# Substitutions at the interface between an antibody Fv and a DUF302 protein

The target was a DUF302 domain-containing protein from Thermoanaerobacter, possibly represented here by a single domain. Its site comprised a strand near the N terminus, neighbouring loops and part of a C-terminal helix.

Target sequence: MFDFTLTTYKKTKELIEDLKKELKEENFGVLWEFELHKKLAEKGLPYNHSVTILEVCNPNAAAKIIAIDPMASYFLPCKIVIIEDTKETKVGVLKLAQLFSHMDSDNVEIKDIAKEIEERLIKIINKVV

Starting Fv: VH: QVQLQESGPGLVKPSETLSLTCTVSGFSVSKYPWHWVRQAPGKGLEWLGVIADDERTNYNTPFTSRLTISVDTSKNQFSLKLSSVTAADTAVYYCARSYHQIIDHWGQGTLVTVSS VL: EIVLTQSPDFQSVTPKEKVTITCRASQSVHNRLHWYQQKPDQSPKLLIKHATELESGIPSRFSGSGSGTDFTLTINSLEAEDAATYYCQQSPTVLPTFGQGTKLEIK

Folding the sequences together gives this model.
């Protein structure tokens, strides 16, 4: 599976507030918050779920990865996806180390950094749900 | 401290509706998800369903056509109705609270027998 | 659907011995696996949360281990009061499921 996803009864707004607090404690910044469902509705394409995407970044990790191989930018910054419907709210991340295994370079340092980032994001998601 | 107490008839006739109420003290019923779990004599725990703090409901698949869970915030209670009961519905019924998807408080349980 | 399978279904045990009970999940639940104790004629009681975290007030002879799909509950020096049925519960989703239970009986 490409994802790590948990579900909660927290609403998207509360979940984002809790995520931002825990991300800051782990030295991640939130670069962008995008409400996809609202954009679709704006274009006359309503969607039944609330879908929010957070782009998050640990600057030191990102700088190290890009310095080794700028093609890693296809997978950065990391995304936290939040999907809320009438039954539950889902929150998850891509398994970053797995995605980097598809790069042409077989760089151990990039894979180690990616695994650490993934583990820290999983820890944050576990705390907030 | 949270305390949960089930109440309702201990005997229900086949084909009728089983109705139970859980009275919550120590916490507001509107602040947490609340569960019903049952246990047939000599059997394991069977999760029936949940009502969230915002009244969203999720029911275990075998019960979706027969089960209704509701909340009454004015009485600080939540309730279970299970329609069209049979002898297979004889069980101890527990109400429970969850926090962070962990069921951390349970009522004492009430035996409901379905019999003619 | 996540199915939890406990082993054994039943175990006759001697006081002071170390007892282990296993729970296997049909797919990874990371660390979101919890253990409950149900003594005869009592309601279930939370023992361990998140695979390894002992709930407040639970004796230290209880411990949990594992992650992913394979989990273990350990009772290091069994006491007579530990005769009970033990259940695991998963929580990666808001739809909990329980294992079928493991009954411990004192010889």

All structures and binding effects described here were computed, not measured. Residues are numbered sequentially along each chain, and those of the antibody are marked VH or VL.

In the starting model, CDR-L3 lay against the target strand at Thr7, while CDR-L1 spanned target Phe4, Leu6, Ile122 and Asn126. CDR-H1 and CDR-H2 gathered around target Tyr9, with CDR-H2 also reaching Lys11 and the loop bearing Lys87. CDR-H3 met target Val129. Each candidate was built from, and compared with, the best design so far, termed the incumbent.

## The heavy-chain loops and their light-chain neighbours

Binding was evaluated for VH Pro33→Phe + VL Thr93→Tyr, which was predicted to hurt it severely. VH Pro33 had rested on target Tyr9, and VL Thr93 on target Thr7. Aromatic rings may have crowded these sites, but the candidate could not be placed reliably, and the two effects could not be separated.

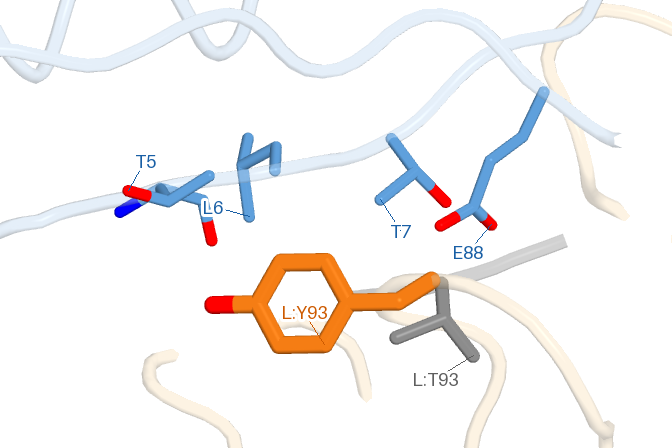
VL Thr93→Tyr, overlaid on the incumbent's pose near target Thr7 and Glu88, with the old side chain gray, the new one orange and target residues blue. Only one of the repeated predictions is pictured each time, with dashes for its possible hydrogen bonds; the description keeps to bonds found in a majority of the models.

Under VH Arg56→Tyr, predicted affinity fell sharply. The arginine had hydrogen-bonded to the backbone of target Tyr9 and Asp85 and lain against Tyr9, Thr86 and Lys87, despite the like charge of target Lys11 nearby. No dependable pose emerged, but a rigid phenol probably could not replace a flexible side chain with several hydrogen-bond donors.

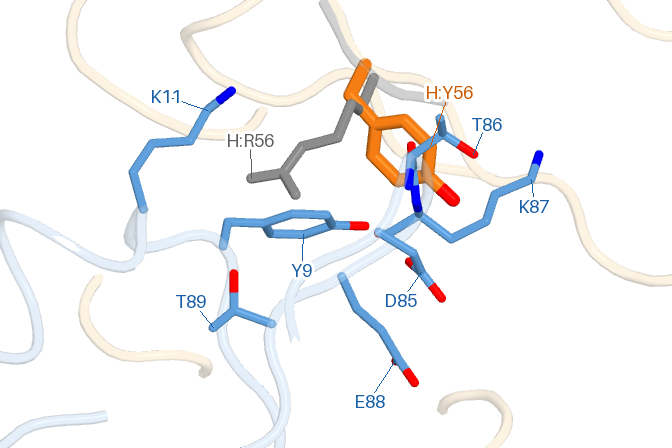
VH Arg56→Tyr, overlaid on the incumbent's pose among target Tyr9, Lys11, Asp85 and Lys87.

When VH His100→Tyr + VL Asn31→His was introduced, modelled binding declined steeply. VH His100 had contacted target Val129 and hydrogen-bonded to its backbone, whereas VL Asn31 had only grazed target Asn126. Both replacements were larger, but the resulting complex was too uncertain to show where the difficulty lay.

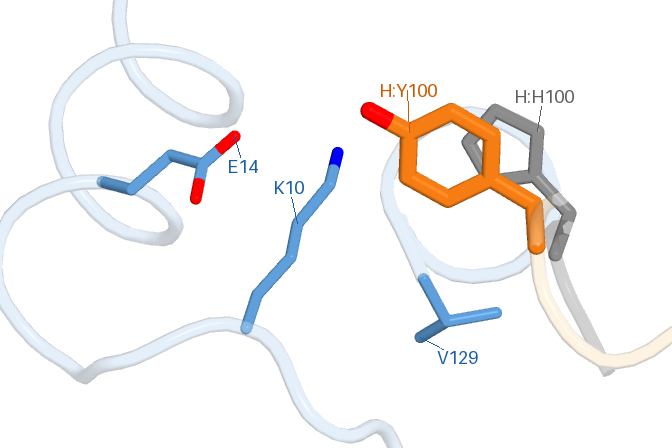
VH His100→Tyr, superimposed on the incumbent's pose beside target Lys10, Glu14 and Val129.

VL Thr93→Gln, placed in the incumbent, shifted predicted binding very unfavourably. It exchanged a compact, branched side chain resting on target Thr7 for a longer, more mobile one. With no trustworthy pose for the candidate, the contacts did not explain so large a loss.

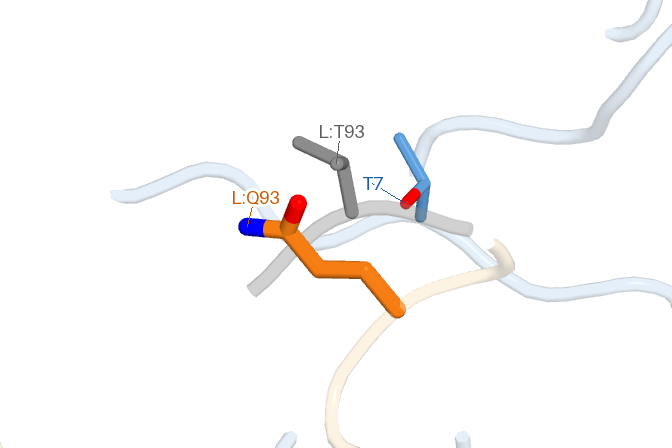
VL Thr93→Gln beside target Thr7.

The next candidate carried VH Arg56→Thr, which greatly hurt computed binding. Its orientation on the target was unresolved, but threonine was presumably too short to reach the backbone groups that arginine had bridged. Any relief of repulsion from target Lys11 was apparently insufficient to compensate.

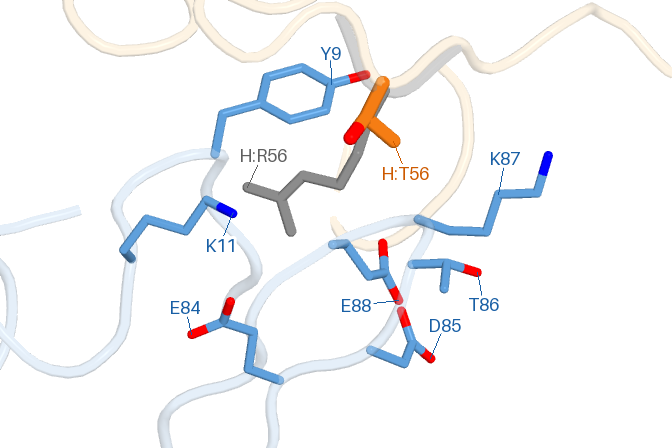
VH Arg56→Thr, overlaid on the incumbent's pose near target Tyr9, Lys11 and Glu84 to Glu88.

Under VH Arg56→His + VH Thr57→Ser, expected affinity dropped markedly, and the starting design remained the incumbent. VH Thr57 had bonded to target Lys87 through its backbone, which serine could in principle also do. Loss of the arginine was thus the likelier cause, although neither substitution was tested alone and no reliable complex was obtained.

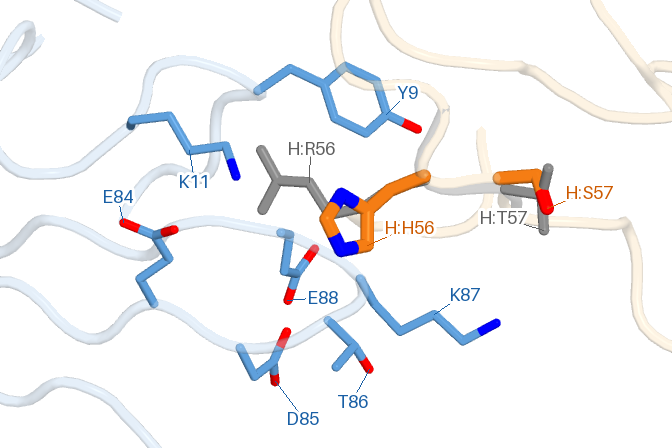
VH Arg56→His + VH Thr57→Ser, superimposed on the incumbent's pose near target Tyr9, Asp85 and Lys87.

## The target segment from Thr7 to Tyr9

When VL Pro92→Ala was introduced, predicted binding improved, and the candidate became the incumbent. The main-chain hydrogen bond to target Thr7 persisted while contacts shifted elsewhere. VH Gln101 now bonded to the backbone of target Thr7, VL Ser28 met target Phe4, and VL Asn31 bonded to target Asn126. In exchange, VH Val50 and VH Asp54 lost their packing against target Tyr9 and Lys11, respectively, and VH Arg56 lost its bond to target Asp85. Removing the proline ring may have relaxed CDR-L3 enough for the Fv to settle differently.

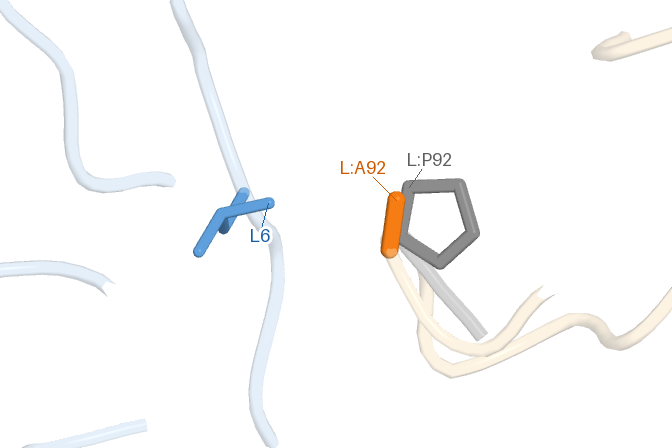
VL Pro92→Ala beside target Leu6.

VH Ala52→Val, added to this incumbent, shifted modelled binding favourably and was also carried forward. Both residues lay against target Tyr9, but valine's additional methyl groups plausibly covered the ring more fully. The gain came even though VH Pro33 ceased to pack against the same tyrosine.

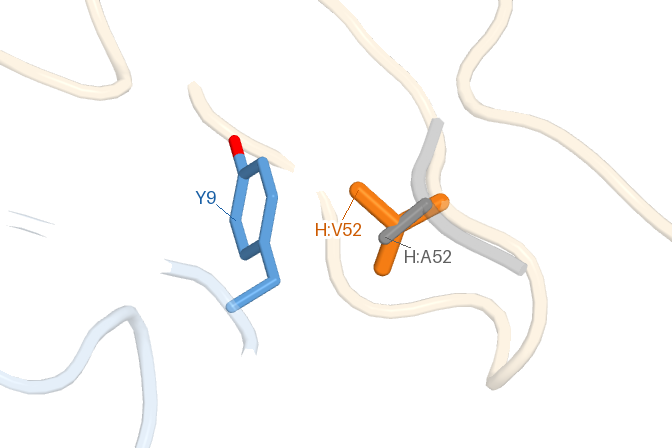
VH Ala52→Val beside target Tyr9.

Evaluation of VH Gln101→Arg predicted severe harm to binding. The glutamine had hydrogen-bonded to the backbone of target Thr7. A longer, charged side chain may have been hard to accommodate so near the strand, although no credible pose was available to confirm this.

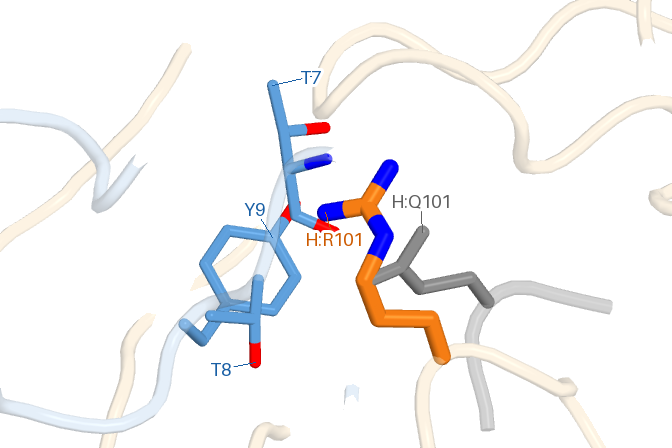
VH Gln101→Arg near target Thr7, Thr8 and Tyr9.

## The flanking loops and helix

Under VH Thr57→Asp + VL Arg32→Gly, predicted affinity went down. VH Asp57 kept no stable contact, forfeiting the backbone bond to target Lys87, and VH Arg56 and VH Asn58 stopped packing against that lysine. VL Arg32 had lain on target Leu6 and bonded to both the backbone and side chain of target Asn126, which the glycine merely brushed. VL Ser28 also left target Phe4. New contacts, including a bond from VL His30 to target Glu119, did not compensate. Since both flanks were disturbed, either substitution could have been responsible.

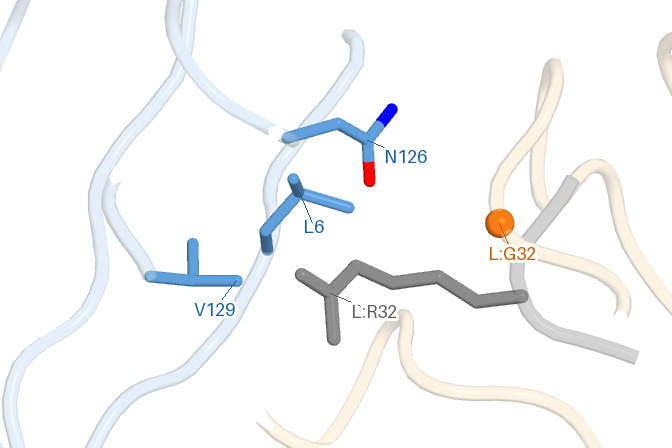
VL Arg32→Gly near target Leu6, Asn126 and Val129.

When VH Asp54→Gly was introduced, computed binding declined. The aspartate, originally salt-bridged to target Lys11, by now made only glancing contact with it, and glycine held no steady contact. VH Pro33 returned to target Tyr9, but VH Asn58 lost its hydrogen bond to that residue, and VH Arg56 its packing against target Lys87. The aspartate may have offset the local positive charge, or glycine may have loosened CDR-H2.

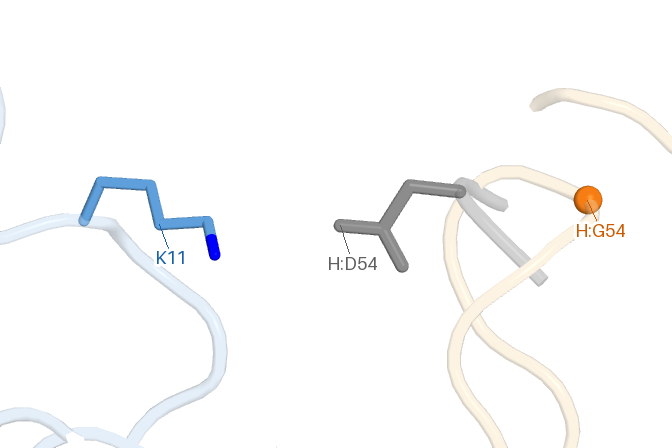
VH Asp54→Gly beside target Lys11.

VL His30→Tyr + VL Thr93→Gln shifted predicted binding favourably, and both substitutions entered the incumbent. VL Tyr30 retained the histidine's packing against target Phe4, Ile122 and Asn126 and extended it to Lys123, whereas VL Gln93 scarcely reached target Thr7. The larger ring plausibly suited this partly hydrophobic surface between strand and helix. The glutamine's earlier failure also pointed to the tyrosine, but that result came from a different background, and the tyrosine was never tested alone.

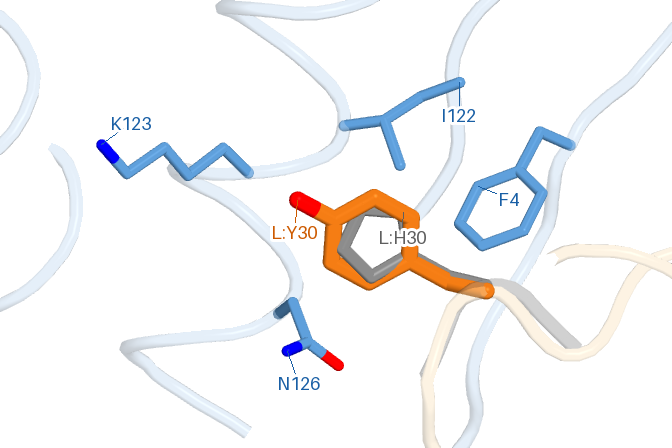
VL His30→Tyr among target Phe4, Ile122, Lys123 and Asn126.

## The CDR3 loops along the strand

Binding was evaluated for VL Ala92→His, which hurt it greatly in the prediction. Histidine kept the main-chain bond to target Thr7, added a bond to the backbone of target Thr5 and leaned on target Leu6. However, VH Arg56 lost its packing against target Tyr9 and Lys87, and VL Ser28 lost target Phe4. The bulkier residue may have gained its local contacts by displacing the rest of the Fv.

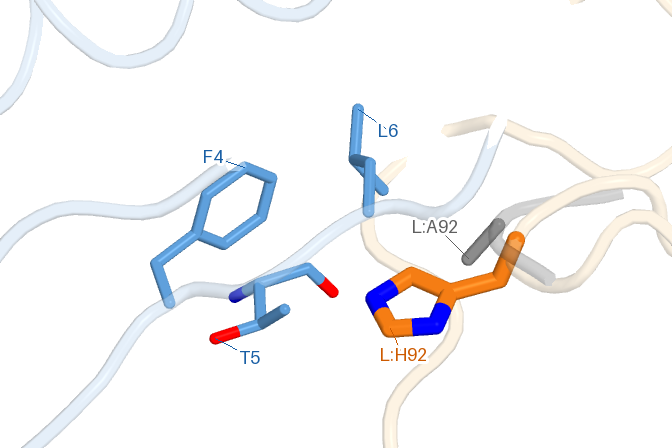
VL Ala92→His near target Phe4, Thr5 and Leu6.

Under VH Gln101→Arg + VL Ala92→Val, modelled affinity fell steeply. In the incumbent, VH Gln101 only skimmed target Thr7, Thr8 and Val129, while VL Ala92 held its main-chain bond to target Thr7. The candidate could not be positioned with confidence. Because the arginine had already been damaging alone, the result said little about valine.

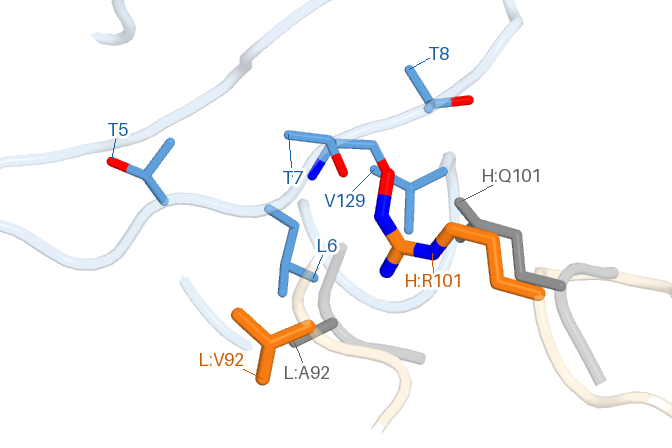
VH Gln101→Arg + VL Ala92→Val near target Thr5 to Thr8 and Val129.

## The interface as a whole

The best design combined VH Ala52→Val + VL His30→Tyr + VL Pro92→Ala + VL Thr93→Gln. It was predicted to bind far better than the starting Fv, with a confidently modelled interface.

Final Fv: VH: QVQLQESGPGLVKPSETLSLTCTVSGFSVSKYPWHWVRQAPGKGLEWLGVIVDDERTNYNTPFTSRLTISVDTSKNQFSLKLSSVTAADTAVYYCARSYHQIIDHWGQGTLVTVSS VL: EIVLTQSPDFQSVTPKEKVTITCRASQSVYNRLHWYQQKPDQSPKLLIKHATELESGIPSRFSGSGSGTDFTLTINSLEAEDAATYYCQQSAQVLPTFGQGTKLEIK

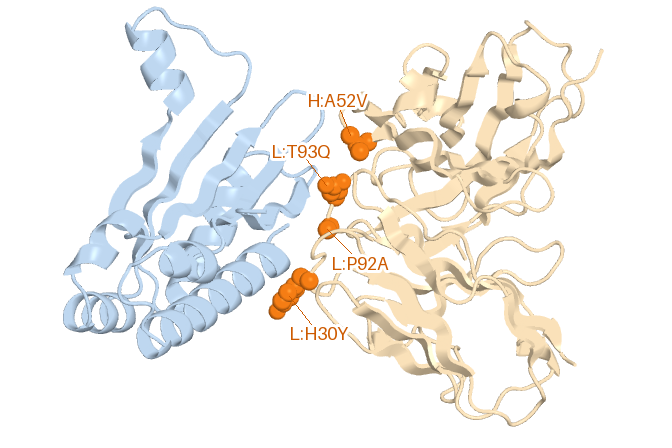
The final complex, with the target pale blue, the Fv pale orange and the side chains that differ from the start as orange spheres.

The predictions favoured a binder anchored at target Thr7 by backbone hydrogen bonds from VL Ala92 and VL Val94, with support on both flanks. At VL position 92, small alanine was preferred to proline or histidine. On the helical flank, the best model placed a broad aromatic ring at VL position 30 against target Phe4, Ile122 and Lys123, with polar VL Asn31 and VL Arg32 bonding to target Asn126.

On the other flank, the predictions favoured a compact hydrophobic valine at VH position 52 against target Tyr9, and aspartate over glycine at VH position 54, near target Lys11. Arginine at VH position 56 outperformed every replacement tried and, with VH Thr57 and VH Asn58, linked target Tyr9 to the Lys87 loop. The changes to avoid, on this computed evidence, were replacing that arginine, introducing arginine at VH position 101, reducing flanking side chains to glycine, and adding bulk beside the strand at the expense of contacts elsewhere.